Variants of a nanobody designed against bacterial acylphosphatase

Target acylphosphatase sequence: MVKKRMKIRIYGRVQGVSYRFEARTMARYLGVKGLVKNMADGSVYAEAEAGEKALGGFVSWCRKGPDFARVERVETEEMPVQGDDVFDIKL

Starting nanobody sequence: QLQLVESGGGLVQAGGSMRLSCAASGFTYLKQVGWHRQAPGKQRELVAKILVDAITYDDSVKGRFTISRDNTKNTVYLQMNSLKVEDTAVYYCAALDVTYFGNKTYWGQGTQVTVSS

Folding the sequences together gives this model.
Amino acid sequence: MVKKRMKIRIYGRVQGVSYRFEARTMARYLGVKGLVKNMADGSVYAEAEAGEKALGGFVSWCRKGPDFARVERVETEEMPVQGDDVFDIKL
Amino acid sequence: QLQLVESGGGLVQAGGSMRLSCAASGFTYLKQVGWHRQAPGKQRELVAKILVDAITYDDSVKGRFTISRDNTKNTVYLQMNSLKVEDTAVYYCAALDVTYFGNKTYWGQGTQVTVSS
Repeated sequence: MVKKRMKIRIYGRVQGVSYRFEARTMARYLGVKGLVKNMADGSVYAEAEAGEKALGGFVSWCRKGPDFARVERVETEEMPVQGDDVFDIKL
Repeated sequence: QLQLVESGGGLVQAGGSMRLSCAASGFTYLKQVGWHRQAPGKQRELVAKILVDAITYDDSVKGRFTISRDNTKNTVYLQMNSLKVEDTAVYYCAALDVTYFGNKTYWGQGTQVTVSS
């Protein structure tokens, strides 16, 4: 299976709404590796590494987010695979 | 075809209890499922949901309502205790289907819950 890695930036009312917790839950369920963190500008940043189907599912979930989130825009960009073994919340 | 059908609603006195069921057909298994409600003149709001194994409740129902799921029957339940008149609403079951091609929220047709004083 060919792995891809994506940078993902999520804009909107996305901090303080359990976004990172739910993203990690979904990533671990889908088998997506990488990270998620809050950014100083109020956005959420993620990197996701998986096969194409799992990655597509994760990005699609990111556009929805938690129920209390209001996702306004999601930016994605492919990046080199890095071989992560886990998906974690970073500070 | 993916389909959600709610049942169990009706009229109940304040302080009473009621259990709603949501039969999910066509889903392989339910990853993100929940209950929403819509009172007259208001927007549909989250009541409770299960994301994989994590459960979330709206603050207004914490301690009174319990969401559960039976994966062998592909059914989601909402146990509602200590009901209040303000819980009167149409209750909808919702499930998120996440695929490579996108995601889609499926909604049931709703079941009326009426709490009388």

The site comprised helical target residues Phe21, Glu22, Thr25, Met26, Tyr29, Lys53, Gly56, Gly57, Ser60, Trp61 and Lys64, with loop residues Asp67 and Phe68. Numbering ran sequentially along each chain, without an antibody scheme. All structures and binding outcomes were predicted computationally, not measured. Each variant was compared with its parent, the best design at that point.

1. K49N replaced a CDR2 lysine that formed salt bridges with target Glu22 and Asp67. The predicted outcome was a loss of affinity, and the parent was kept. The variant could not be placed reliably; a short, neutral amide probably could not bridge the two carboxylates.

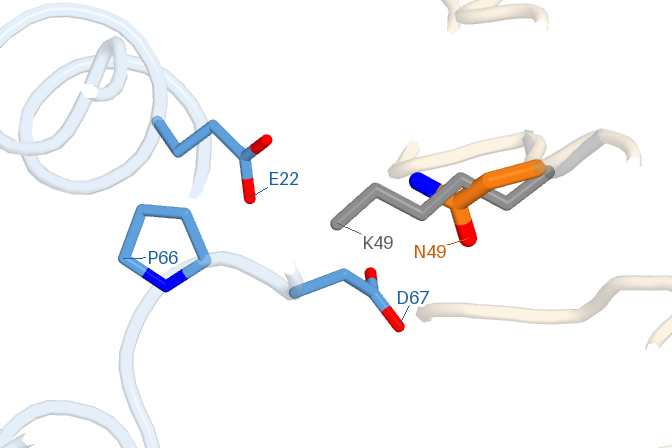
K49N overlaid on the parent's pose near target Glu22, Pro66 and Asp67, with the old side chain gray, the new one orange and target residues blue. Dashes in these pictures mark polar contacts in a single prediction; the text follows the consensus of the predictions, so the two can differ.

2. Y100P replaced a CDR3 tyrosine that hydrogen-bonded to target Glu52 and lay against Glu52, Lys53 and Gly56. Modelling suggested enhanced recognition, and the variant became the parent. Pro100 retained only the contacts with target Lys53 and Gly56, so stiffening of the loop may have outweighed the lost bond.

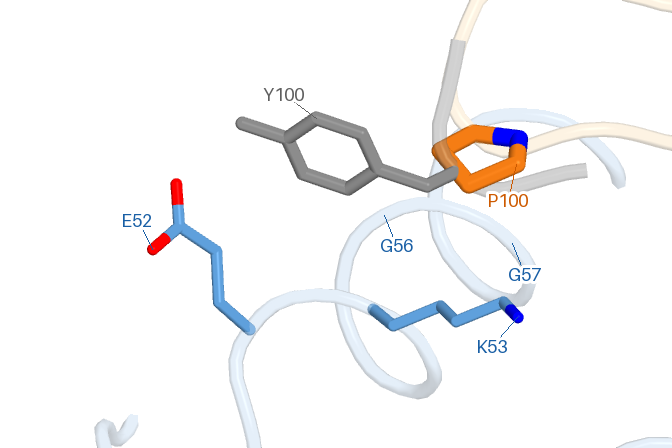
Y100P beside target Glu52, Lys53, Gly56 and Gly57.

3. L96H changed a CDR3 leucine that grazed target Trp61 and Lys64. Of the two designs, the parent was the better predicted binder and was retained. No dependable pose emerged, but polar histidine may have been less suited to the indole and the lysine's aliphatic stem.

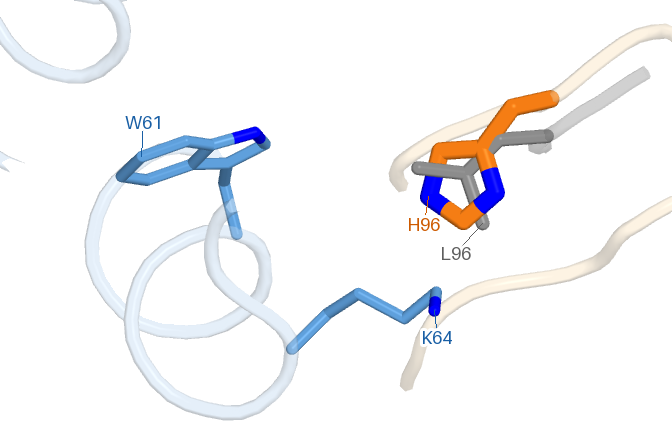
L96H beside target Trp61 and Lys64.

4. K49L exchanged the lysine bridging target Glu22 and Asp67 for a hydrophobic residue. The variant was a far weaker predicted hit and was dropped. Its placement was uncertain. Like asparagine, leucine lacked the charge, and it could not hydrogen-bond to the acids either, which may explain the larger penalty.

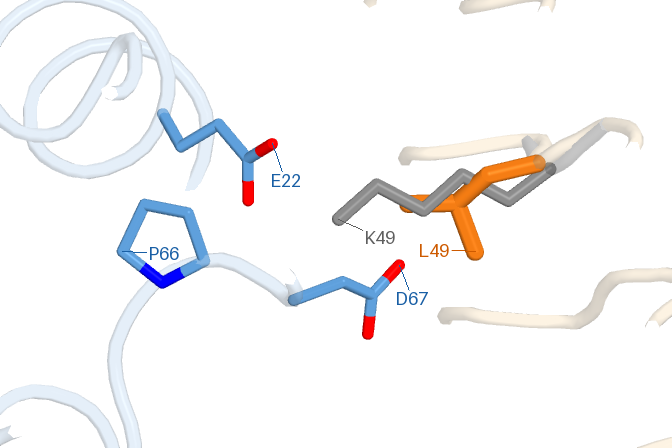
K49L overlaid on the parent's pose near target Glu22, Pro66 and Asp67.

5. K31P replaced a CDR1 lysine resting against target Met26 and Tyr29. Predicted affinity exceeded the parent's, and the swap was carried forward. Pro31 kept both contacts, while binder Asn103 gained a hydrogen bond to target Ser60. A compact, uncharged ring plausibly suited this nonpolar patch better.

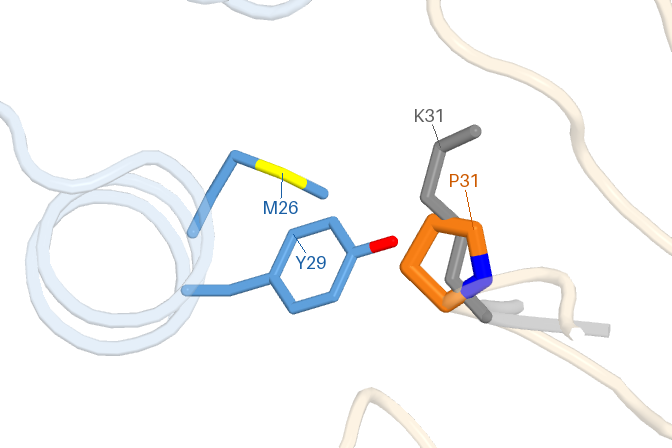
K31P beside target Met26 and Tyr29.

6. L51V shortened a CDR2 side chain in contact with target Glu22 and Thr25. The variant was expected to bind far more weakly, and the parent stood. No reliable complex was obtained; valine may have been too short to reach the helix.

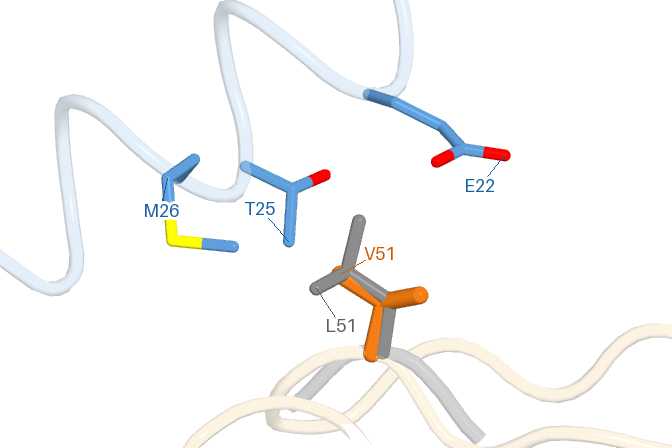
L51V beside target Glu22, Thr25 and Met26.

7. Q32L altered a CDR1 glutamine in marginal contact with target Glu22 and Asp67. The prediction was a large loss of affinity, and the swap was discarded. The binding geometry was unresolved, though a nonpolar group may have been poorly tolerated so near the acidic pair.

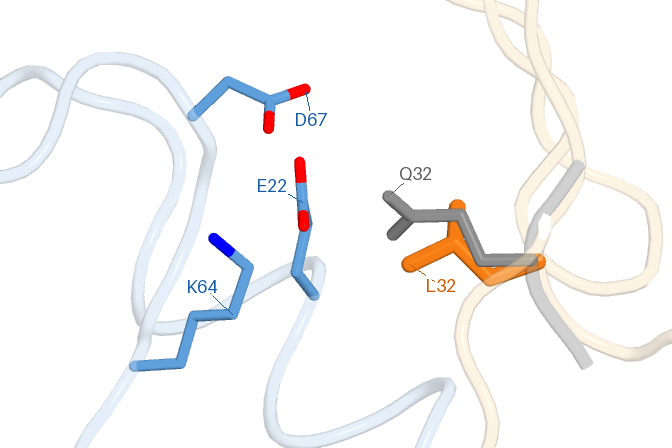
Q32L beside target Glu22, Lys64 and Asp67.

8. V52I and N103F were combined. CDR2 Val52 had touched target Thr25 and Tyr29, while CDR3 Asn103 had hydrogen-bonded to target Ser60 and leaned on Lys64. Modelling suggested greatly hindered recognition, so neither was kept. Ile52 preserved its contacts, and Phe103 met the same target residues without hydrogen bonding. Binder Pro31, Val98 and Pro100 lost contact with target Met26, Trp61 and Gly56, respectively. Added bulk may have displaced the binder, but neither swap was tested alone.

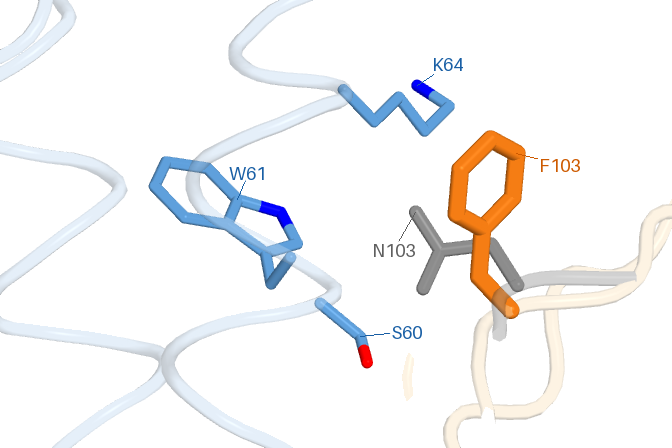
N103F beside target Ser60, Trp61 and Lys64.

9. V52Q and V98N replaced two valines, the first against target Thr25 and Tyr29, the second, in CDR3, against target Met26, Gly57 and Trp61. The parent was by far the better predicted binder and remained in place. The variant had no trustworthy pose. Amides probably matched these largely nonpolar surfaces poorly, although their separate effects were unknown.

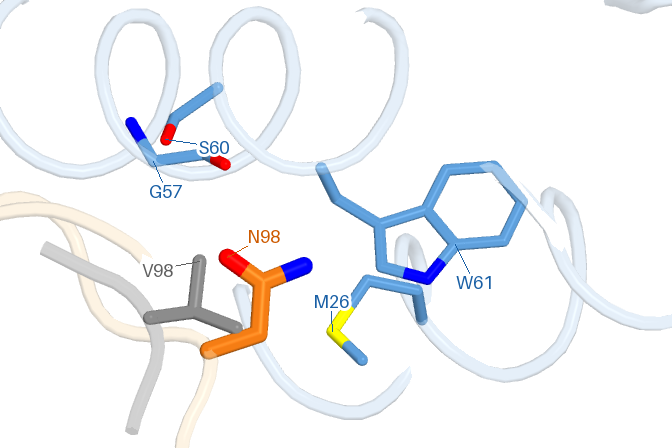
V98N beside target Met26, Gly57, Ser60 and Trp61.

10. T99S removed a methyl group from a CDR3 threonine whose backbone hydrogen-bonded to target Ser60. This weaker predicted hit was set aside. Ser99 lacked the bond and only brushed target Gly57, while binder Val98, Pro100 and Asn103 lost contact with target Trp61, Gly56 and Lys64, respectively. Threonine's branching may have helped shape the loop.

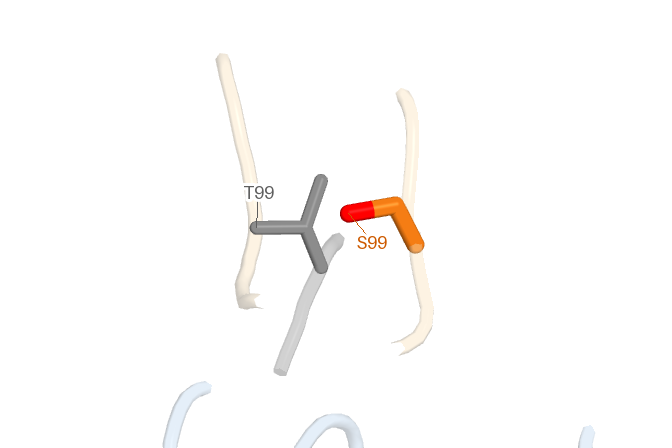
T99S, with no target residue near enough to be drawn.

11. Q32P replaced the glutamine lying at the edge of target Glu22 and Asp67. Computed affinity trailed far behind that of the parent, which was kept. The complex could not be modelled with confidence. Proline removed a polar side chain, as leucine had, and may also have distorted the backbone.

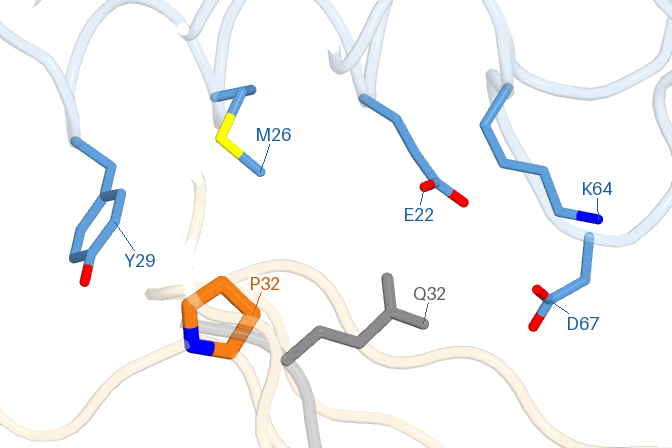
Q32P beside target Glu22, Met26, Tyr29, Lys64 and Asp67.

12. L51V was paired with G102Y. Binder Leu51 had contacted target Glu22 and Thr25, and CDR3 Gly102 had just reached target Ser60. Far weaker binding was expected, and the pair was rejected. No pose was secure. L51V had been very costly alone, so little could be inferred about the tyrosine.

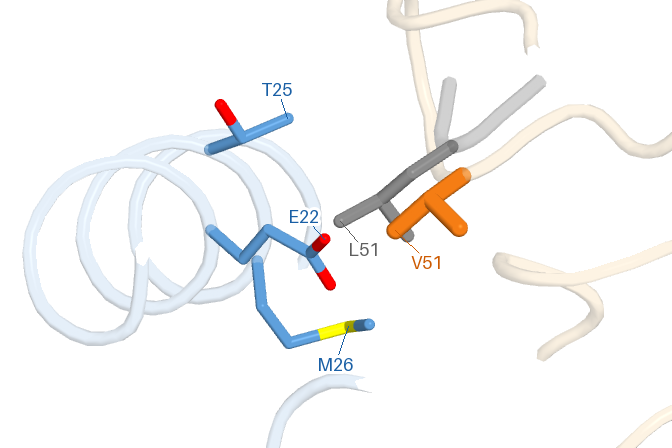
L51V in the double variant, beside target Glu22, Thr25 and Met26.

13. L51Y and V98Y enlarged the leucine against target Glu22 and Thr25 and the valine against target Met26, Gly57 and Trp61. A large loss of affinity was predicted, leaving the parent unchanged. Tyr51 hydrogen-bonded to target Trp61 and the Glu22 backbone, Tyr98 extended to target Ser60 and Lys64, and CDR1 gained contacts. However, binder Lys49 lost its salt bridge to target Glu22, and binder Leu46 and Ala54 parted from target Asp67 and Phe21, respectively. Together, the rings may have pried that side of the interface open.

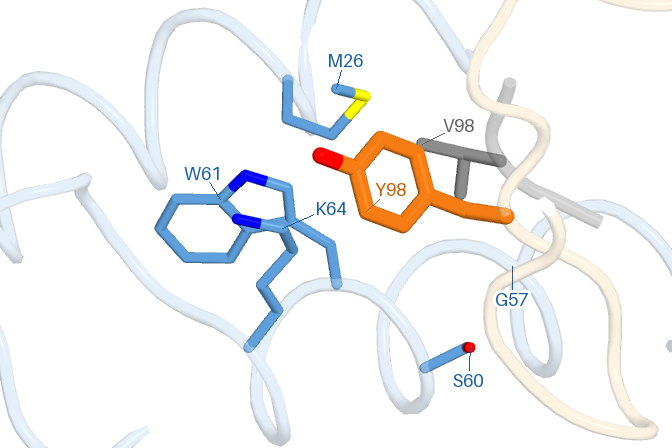
V98Y beside target Met26, Gly57, Ser60, Trp61 and Lys64.

14. T99N replaced the threonine whose backbone bonded to target Ser60. Modelling suggested poorer recognition, and the swap was dropped. Asn99 only skimmed target Gly56, Gly57 and Ser60, and binder Tyr29 no longer rested on target Tyr29. As with serine, losing the β-branch may have loosened CDR3.

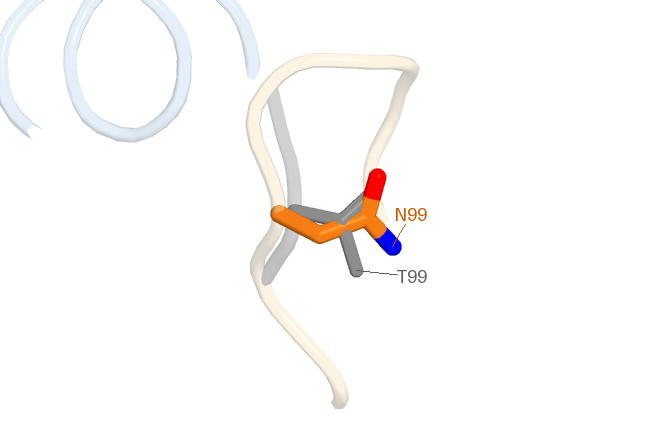
T99N, with no target residue near enough to be drawn.

15. N103A trimmed the asparagine that hydrogen-bonded to target Ser60 and contacted Lys64. The variant was the better predicted binder and became the parent. Ala103 kept only the contact with target Lys64, but the backbones of binder Pro100 and Gly102 now bonded to target Ser60. Packing between the two chains' Tyr29 residues was lost. A small side chain may have let the loop settle against the helix.

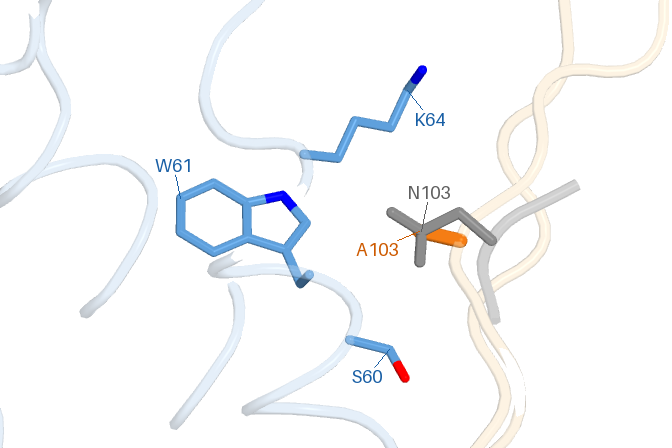
N103A beside target Ser60, Trp61 and Lys64.

16. D53T and G102S changed a CDR2 aspartate without persistent target contact and the glycine whose backbone bonded to target Ser60. The predicted hit was comparable to the parent, which was retained. Thr53 likewise made no lasting contact and Ser102 kept the bond, though binder Val98 lost contact with target Trp61. Neither side chain appeared to contribute much.

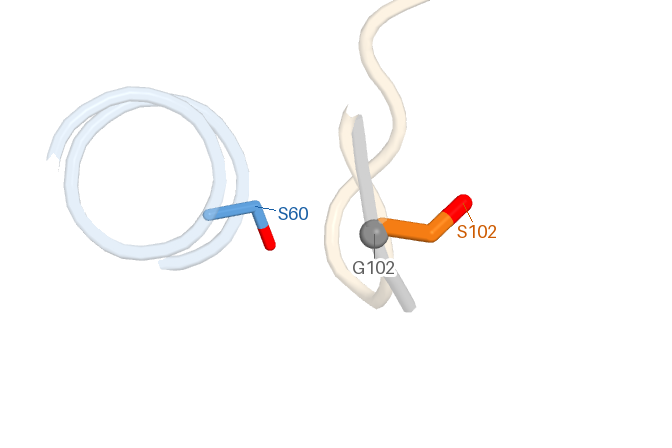
G102S beside target Ser60.

17. K49H and T99Y replaced the lysine paired with target Glu22 and Asp67 and the threonine whose backbone bonded to target Ser60. Modelled affinity fell far below the parent's, and both were discarded. The variant could not be positioned reliably. Either swap could have contributed, since both positions had been sensitive to single changes.

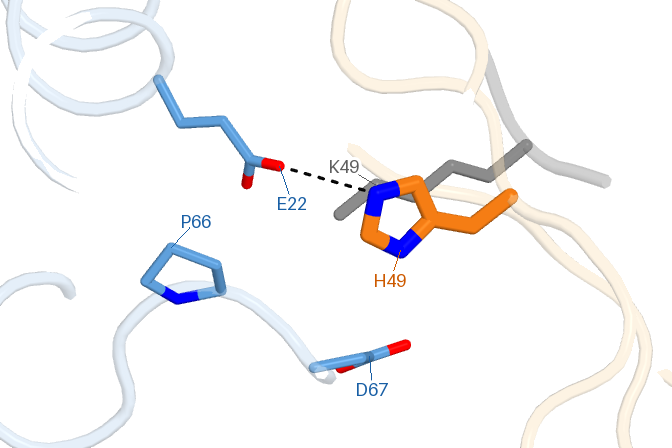
K49H beside target Glu22, Pro66 and Asp67.

18. Y29M and Q32R altered CDR1, where the tyrosine lightly touched target Tyr29 and the glutamine grazed target Glu22 and Asp67. Binding was expected to be far weaker, so the parent stayed. Yet Met29 lay against target Tyr29 and Leu30, and Arg32 formed salt bridges with both acids. These contacts did not explain the result.

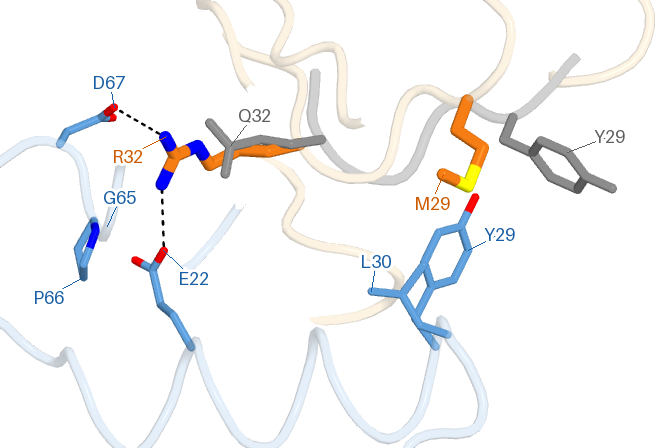
Q32R and Y29M beside target Glu22, Tyr29, Leu30 and Asp67.

19. Y29A and L30I changed two CDR1 residues that each made glancing contact with target Tyr29. The predicted outcome was a gain of affinity, and both were adopted. Ala29 and Ile30 touched that tyrosine just as lightly, so the contacts neither explained the gain nor assigned it to one swap.

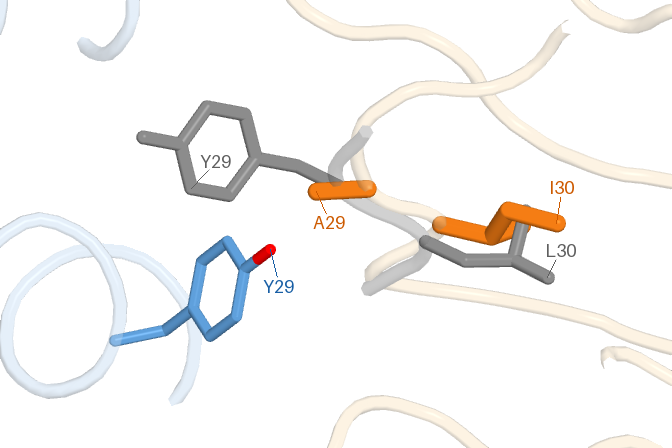
Y29A and L30I beside target Tyr29.

The best design carried Y29A, L30I, K31P, Y100P and N103A. It ranked far above the start in the predictions, with a confidently modelled interface.

Final nanobody sequence: QLQLVESGGGLVQAGGSMRLSCAASGFTAIPQVGWHRQAPGKQRELVAKILVDAITYDDSVKGRFTISRDNTKNTVYLQMNSLKVEDTAVYYCAALDVTPFGAKTYWGQGTQVTVSS

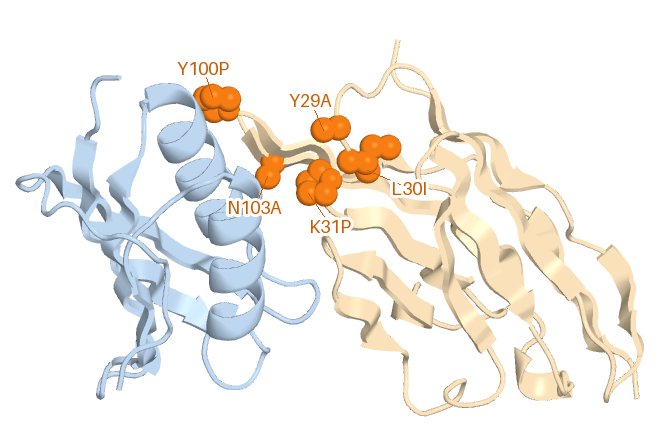
The final complex, with the target pale blue, the binder pale orange and side chains differing from the start as orange spheres.

Overall, the predictions favored a binder with lysine at position 49 to bridge target Glu22 and Asp67, and glutamine retained nearby at 32. Modest nonpolar side chains covered the helices: binder Pro31, Leu51, Val52 and Ala54 along target Phe21 to Tyr29, binder Val98 among target Met26, Gly57 and Trp61, and binder Leu96 against target Lys64, to which binder Thr105 also hydrogen-bonded. In CDR3 they favored branched Thr99, rigid Pro100 and small Ala103, with the backbone at 99, 100 and 102 bonding to target Ser60. Alanine and isoleucine were preferred as a pair at binder positions 29 and 30.

The predictions disfavored removing the binder's charge at 49, shortening Leu51, replacing Gln32 or Thr99, and placing histidine at 96. Paired swaps that put amides at 52 and 98, or added bulk at 51 and 98 or at 52 and 103, also fared poorly, even where they created new contacts.